Designing a minibinder against a Dickeya DUF1176 protein

The target was a DUF1176 domain-containing protein from the bacterium Dickeya, and the sequence used may represent just one domain of it. Its binding site combined helices, a strand and loops into a hydrophobic patch bordered by charged, mostly basic, side chains.

Target sequence: MQFTKNLFFGVALALLSGSALAAEAKILGYPVPVQKEFKDWQVTCNNLNTCQLNNYADRFSYLYVILKRDAGASGKISLSILLKPDQQVVYLDGVPFPLDAADWQMDSEPDGDGKFYRHTTRLEVIQRFIQAARNAQQLTLMEPPVAQDEADGAMMSLSGLSAALLLADERQGRLKNRSALLNIGEGEVSQVP

Starting binder, a helical miniprotein of 86 residues: SEEESAAAKAFKGVDLEEVIEFLEYLVEEEIESDEKKEILLEMLDAIKEELESVGDDEEKREFIREALEKILELIEAIIEKQKARQ

Predicted structure:
Amino acid sequence: MQFTKNLFFGVALALLSGSALAAEAKILGYPVPVQKEFKDWQVTCNNLNTCQLNNYADRFSYLYVILKRDAGASGKISLSILLKPDQQVVYLDGVPFPLDAADWQMDSEPDGDGKFYRHTTRLEVIQRFIQAARNAQQLTLMEPPVAQDEADGAMMSLSGLSAALLLADERQGRLKNRSALLNIGEGEVSQVP
Amino acid sequence: SEEESAAAKAFKGVDLEEVIEFLEYLVEEEIESDEKKEILLEMLDAIKEELESVGDDEEKREFIREALEKILELIEAIIEKQKARQ
């Protein structure tokens, strides 16, 4: 147990006093796309630092969640979920999350298994989803428990979402920033001084 | 502003196991020195073991969160020095 405290001081001092790192500033001339999986979430950031977080659950289950955010101070954000057209609510650890038609737009063409992507760009909706989902272990299409013979295509693990959000925020320079995906929807209404 | 010392926290309310996974990724992908990588990964492994040991003790979990915030600052400082060598 004491190991952790002593390790911090010893290693931190060594890193600070170590020889300068051999570094090539390759980032500026050759943008490198990022792709990393954190359990059930895949993060992909392109060479414009647009980041997309995907959860495909089981690749063939056709229950997909996609969170996308452009880089930059005014970067757009969108949330998409592949669902049957009559699905009106999803459940985050059994807590209903309604898919109000006023907030969501459904694609005109299906994208697999008779399902259509629904999209929202409503920041407050996306904020509520992120807040609920990062505190949940699973998303289901019906109120749990989900019967084992119904689970295929009807539930997904949300494990890894926080790590995925951290990576996207880091790539976009938003860590410790109020615009970070992890800070969206957090906290109280800011009072104007 | 640094005087406010209220620097925004990157990991407030975040699952600490996922914070560790994220920091391991940063170290592996962004730190160029193999020696510093190894040391940082050992630090993160030790914190992971401590996290398993403390369970639901909120005070100790917050101490770990603060330690992880400082490790992020250390990683960022190393990366900045790497960039400055262009």

At the outset, the binder's second helix lay across target Phe38, Ala163, Leu166 and Leu167, while the preceding loop and the fourth helix both reached target Leu175. Target Lys39, Arg171 and Lys176 supplied positive charge around this patch. Every structure and every effect on binding described here came from computation, with nothing measured experimentally. Each mutant was made from the running best and compared with it.

1. E18D was favored by the calculation and became the running best. In the binder's second helix, Glu18 had rested against target Gly160, Ser162 and Ala163, hydrogen-bonding to the backbone of the latter two. Aspartate, shorter by one methylene, kept these interactions and added a salt bridge to target Lys39. The binder also shifted, and its Glu17 paired with the same lysine. The shorter side chain probably let the carboxylate accept backbone hydrogen bonds while sitting near a positive charge.

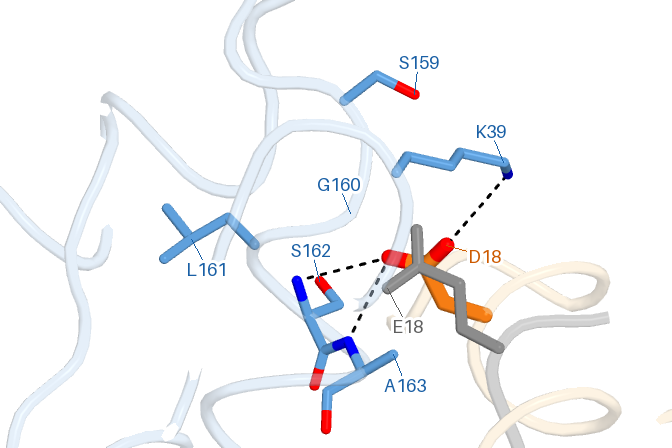
E18D is shown with the old side chain in gray, the new one in orange, and target residues, including Lys39, Gly160, Ser162 and Ala163, in blue. These views use one predicted model apiece and draw its polar contacts as dashes; the text follows the consensus of the predictions, so the two can differ.

2. With D18K, the modelled interface deteriorated sharply, and Asp18 stayed. The binder could no longer be placed reliably, so there were no new contacts to read. A lysine side chain cannot accept hydrogen bonds from the backbone of target Ser162 and Ala163, and its charge would repel target Lys39. Either problem could have contributed.

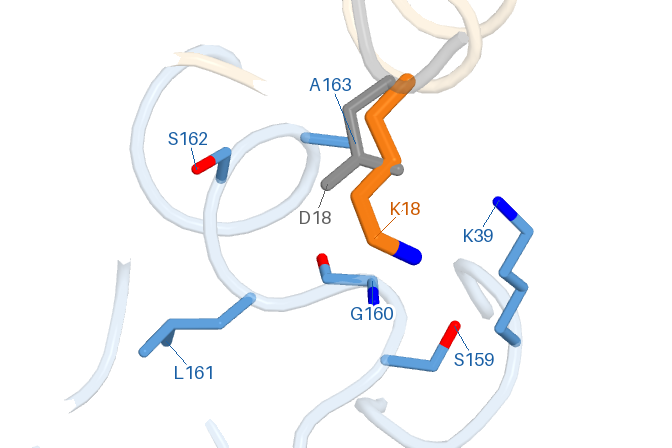
D18K is overlaid on the earlier design's pose, beside target Lys39, Ser162 and Ala163.

3. The calculation disfavored Y25H, which was set aside. On the second helix, histidine touched target Lys36, Phe38 and Leu167 just as tyrosine had, but the binder moved and its Val14 lost contact with target Leu182. Since the ring kept its partners, the cost may have come from that repositioning more than from histidine itself.

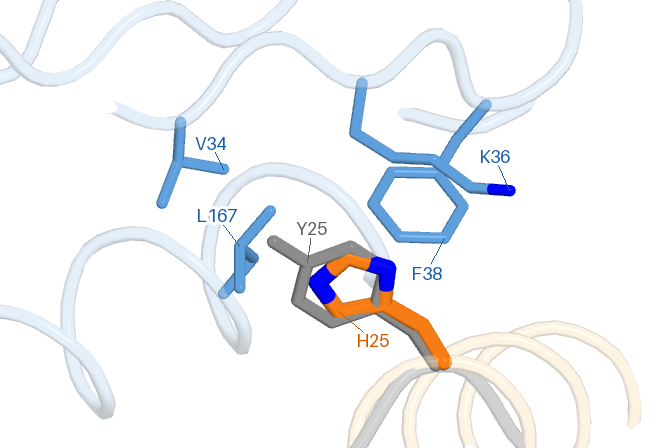
Y25H appears with target Val34, Lys36, Phe38 and Leu167, the old binder superimposed on the new pose.

4. E35F left the modelled interface about as good as before and was not kept. Although the pose shifted, neither glutamate nor phenylalanine at this third-helix position made lasting contact with the target. A large hydrophobic side chain generally adds little unless it has a surface to bury itself against.

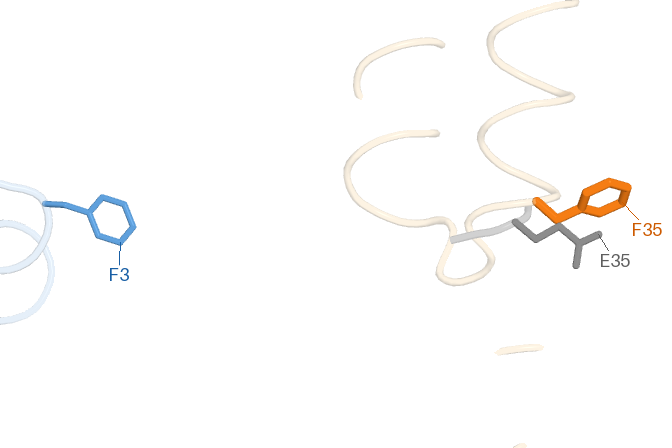
E35F is drawn with target Phe3.

5. The combination of K9R, D18Q, E35P and E73I was strongly disfavored by the calculation and discarded. No dependable binding arrangement emerged. Beforehand, binder Lys9 in the loop and Glu35 in the third helix had lacked stable target partners, and Glu73 in the fourth had only grazed target Lys176. D18Q was a natural suspect because it removed the charge paired with target Lys39. However, proline could also have disturbed the third helix, and the effects could not be separated.

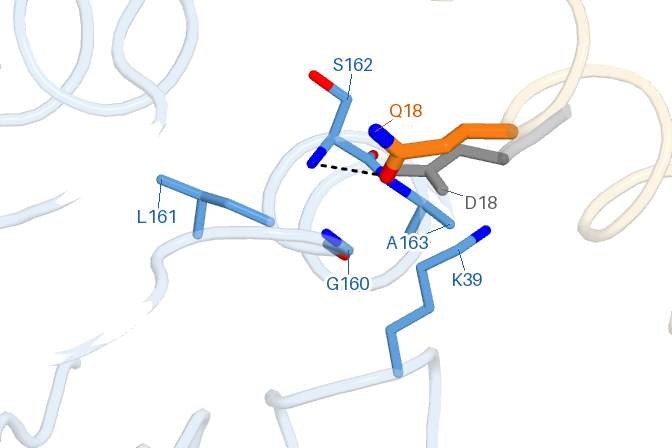
D18Q is shown near target Lys39, Gly160, Ser162 and Ala163.

6. E4L made no appreciable difference to the calculation, so the running best stood. This first-helix position had no persistent target contact with either side chain. In the shifted pose, binder Leu40 and Leu74 met target Leu15, outside the main site, but these extra contacts brought no predicted gain in binding.

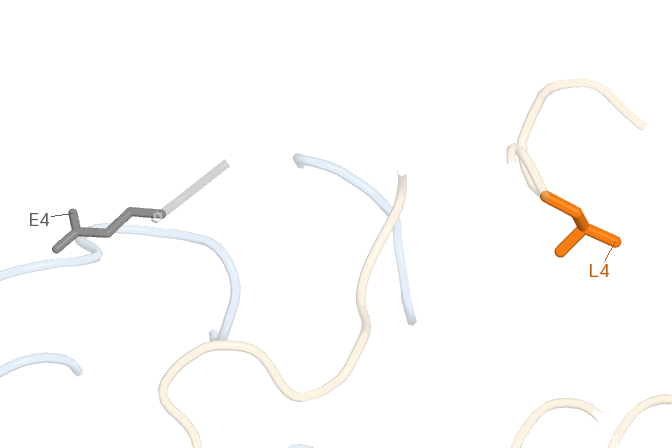
E4L is shown with the old binder laid onto the new pose and no target residue near enough to draw.

7. L72P caused a large deterioration in the modelled interface and was dropped. Leu72 had reached from the binder's fourth helix to target Leu175, whereas the mutant had no trustworthy placement. Proline lacks both leucine's reach and the amide hydrogen needed for helical hydrogen bonding, so it may have removed a hydrophobic contact and distorted the supporting helix at once.

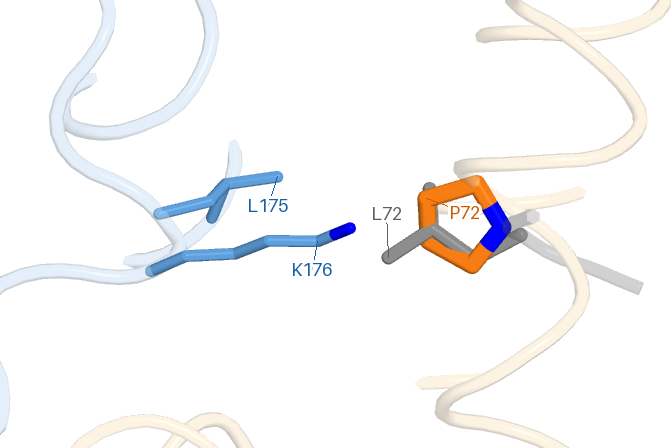
L72P appears beside target Leu175 and Lys176.

8. F22E was heavily disfavored by the calculation, and phenylalanine was retained. From the second helix, its ring had nestled among target Leu166, Leu167, Glu170 and Leu175. With glutamate, the binder's position became uncertain. Burying a carboxylate among leucines means stripping away its water without compensation, and repulsion from target Glu170 probably added to that cost.

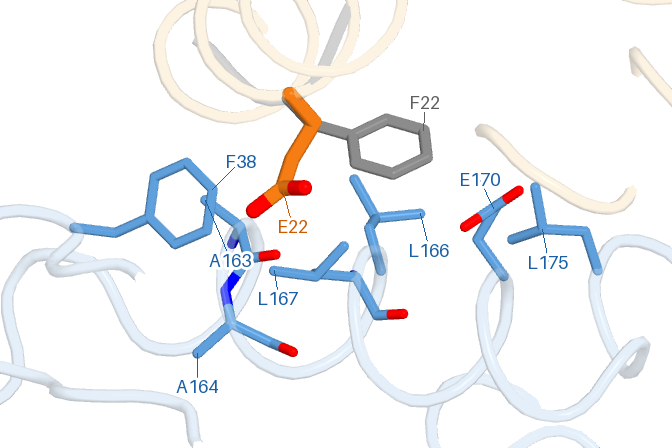
F22E is overlaid on the earlier design's pose, among target residues including Leu166, Leu167, Glu170 and Leu175.

9. After F11V, the modelled interface deteriorated severely, and the change was rejected. Phe11, in the loop before the binder's second helix, had leaned on target Leu166; the valine mutant yielded no reliable complex. Both residues are hydrophobic, which suggested that size and shape mattered here. Short, branched valine may have failed to reach the target or to support the loop's conformation.

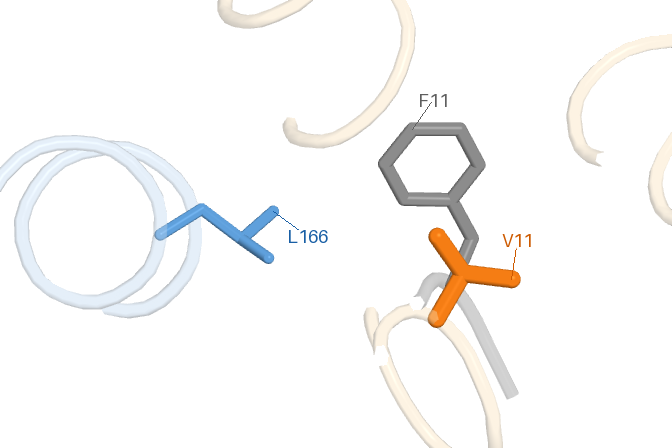
F11V is drawn with target Leu166.

10. Together, F22Q, Y25D, E29D and D34L were strongly disfavored by the calculation, and none was carried forward. The mutant could not be positioned with confidence. Binder Phe22 and Tyr25 had covered the patch around target Phe38, Leu166 and Leu167, so replacing both rings with polar groups was a plausible cause. Yet binder Glu29, on the same helix, had made a backbone hydrogen bond with target Lys26, and no single change could be blamed. Asp34, in the binder's third helix, had had no regular target partner.

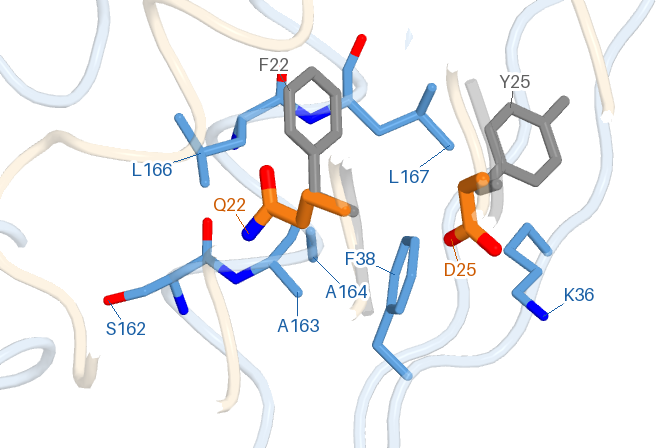
F22Q and Y25D are overlaid on the earlier design's pose, near target Lys36, Phe38, Leu166 and Leu167.

11. E21D improved the modelled interface and joined E18D in the running best. On the second helix, Glu21 had lain against target Phe38 and formed a salt bridge with target Lys39. Aspartate kept the ring contact but lost the bridge, so the contacts did not explain the gain. Perhaps the bridge was dispensable because binder Glu17 and Asp18 already engaged that lysine.

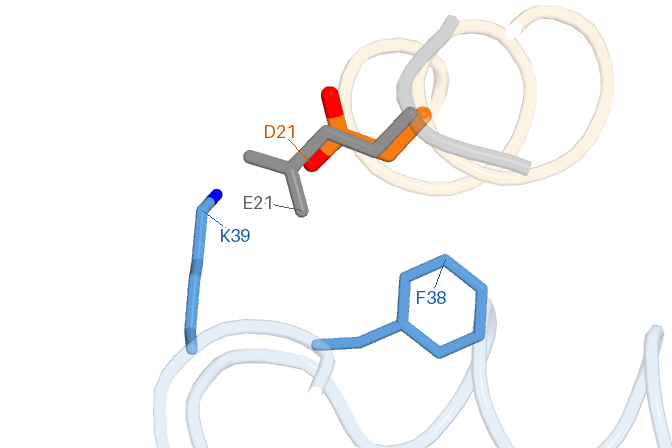
E21D is shown beside target Phe38 and Lys39.

12. A mutant carrying A7Y, A10V, M43E and I47L was favored by the calculation, and all four changes entered the running best. In the binder's loop, Val10 kept alanine's contact with target Leu175 and also reached Lys176, which binder position 7 in the first helix stopped touching once it became tyrosine. Positions 43 and 47, in the third helix, had no sustained target contact before or after. The pose shifted, and binder Lys12 lost a backbone hydrogen bond to target Arg134. Valine's larger nonpolar surface may have helped, but its contribution was not isolated.

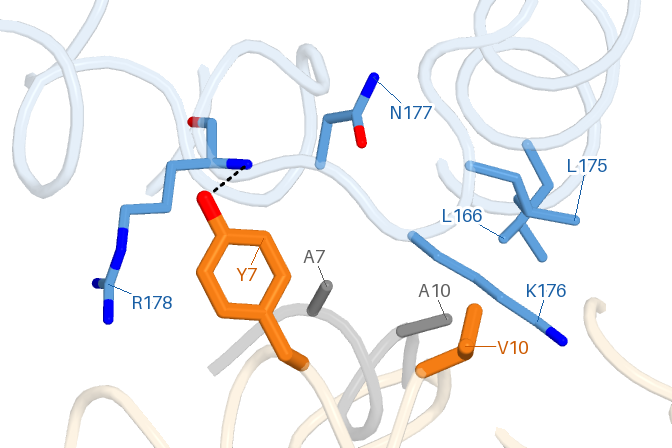
A10V and A7Y appear with target residues including Leu166, Leu175 and Lys176.

13. The modelled interface deteriorated with V19L, so valine remained. Either side chain at this second-helix position only brushed target Leu166. The binder shifted, however, separating its Val10 from target Lys176 and its Leu72 from target Leu175. In exchange, binder Ala6 met target Lys176, and binder Lys36 hydrogen-bonded to the backbone of target Leu15. Leucine's extra bulk may have nudged the binder into a poorer fit against the target loop.

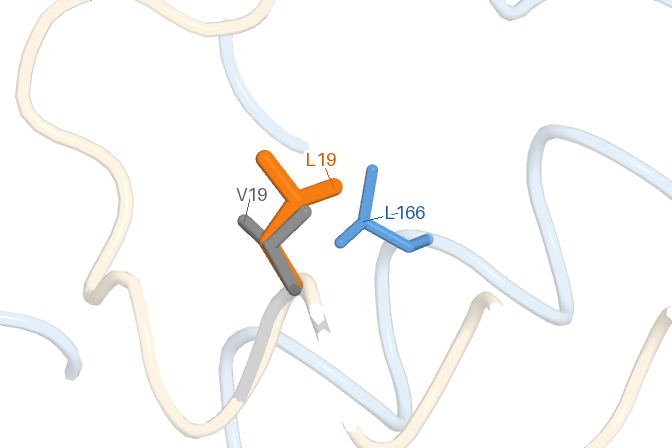
V19L is drawn with target Leu166, the old binder superimposed on the new pose.

14. The calculation disfavored V14T, E17D, L26F and E76V as a group, leaving the running best unchanged. In the binder's loop, Thr14 preserved the contact with target Leu182 and added a hydrogen bond to Arg134. On the second helix, Phe26 met target Glu170 as leucine had, while Asp17 kept only a glancing contact in place of the salt bridge to target Lys39. On the fourth, Val76 gave up the bridge to target Lys176, which binder Val10 also left as the pose shifted. The lost charge pairs may have outweighed the new hydrogen bond, though the individual effects were unresolved.

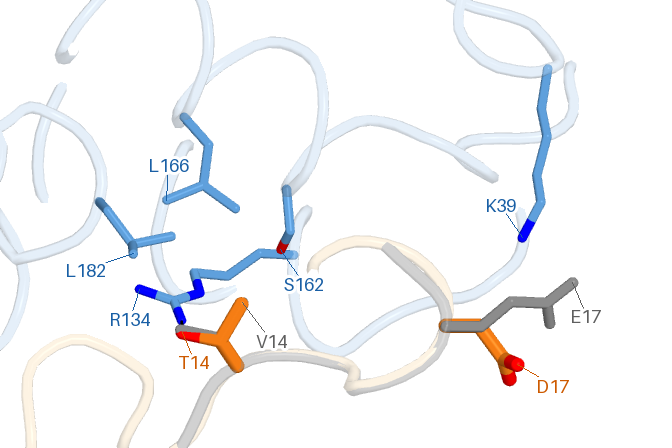
V14T and E17D are shown with target residues including Lys39, Arg134 and Leu182, the old binder laid onto the new pose.

15. I71V was neither favored nor disfavored by the calculation and was not adopted. The pose moved, but this fourth-helix position had no consistent target contact in either form. The binder apparently tolerated the loss of a methyl group there.

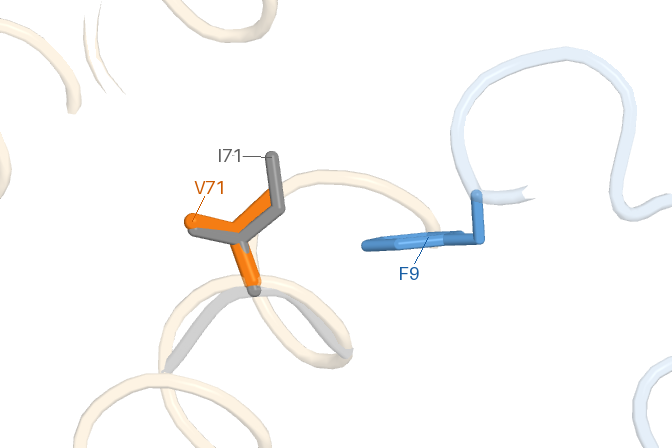
I71V appears with target Phe9, the old binder superimposed on the new pose.

16. Y25H, tried again on the updated running best, left the modelled interface essentially level, and tyrosine stayed. Histidine again preserved the contacts with target Lys36, Phe38 and Leu167. The pose shifted, but this time binder Val14 held on to target Leu182. That difference may explain the milder result, and it suggested that the cost of a change depended on the surrounding sequence.

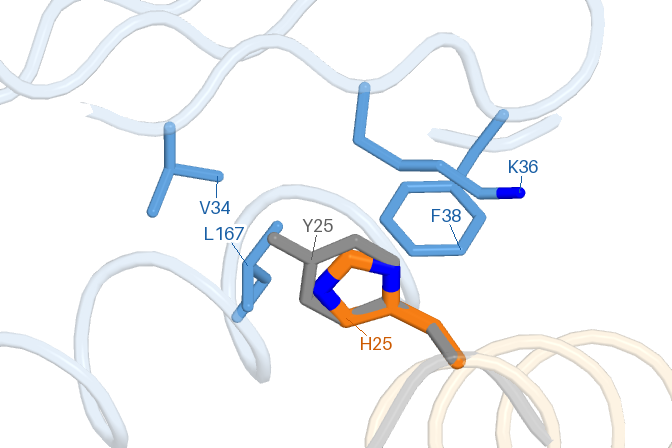
Y25H is shown among target Val34, Lys36, Phe38 and Leu167, with the old binder laid onto the new pose.

The overall best was mutant 12, which carried A7Y, A10V, E18D, E21D, M43E and I47L. The calculation favored it over the starting design by a wide margin, and its interface was predicted with confidence.

Final binder sequence: SEEESAYAKVFKGVDLEDVIDFLEYLVEEEIESDEKKEILLEELDALKEELESVGDDEEKREFIREALEKILELIEAIIEKQKARQ

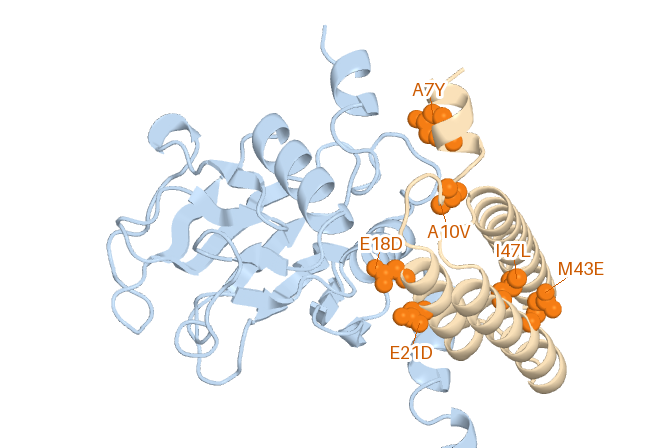
The whole final complex is shown with the target in pale blue, the binder in pale orange, and side chains that differ from the start as orange spheres.

For this target, the predictions favored a hydrophobic center built on large binder side chains: Phe22 among target Leu166, Leu167 and Leu175, Phe11 against target Leu166, and Leu72 against target Leu175. A ring at binder position 25 covered target Lys36, Phe38 and Leu167, with tyrosine more dependable than histidine. Binder Val10 and Val14 extended the nonpolar surface toward target Leu175 and Leu182, although neither position was tested alone.

Around that center, the predictions favored acidic residues. The clearest case was binder Asp18, which engaged both target Lys39 and the backbone of Ser162 and Ala163. Aspartate was also preferred to glutamate at binder position 21, beside target Phe38. Binder Glu17, Glu30 and Glu76 paired with target Lys39, Arg171 and Lys176, respectively, though their separate worth was not established.

The predictions argued against a positive charge at binder position 18, an acid at 22, a small side chain at 11, extra bulk at 19 and proline at 72. Single changes away from the interface made little difference. What they favored was an intact hydrophobic center, bordered by carboxylates of the right length for the target's basic rim.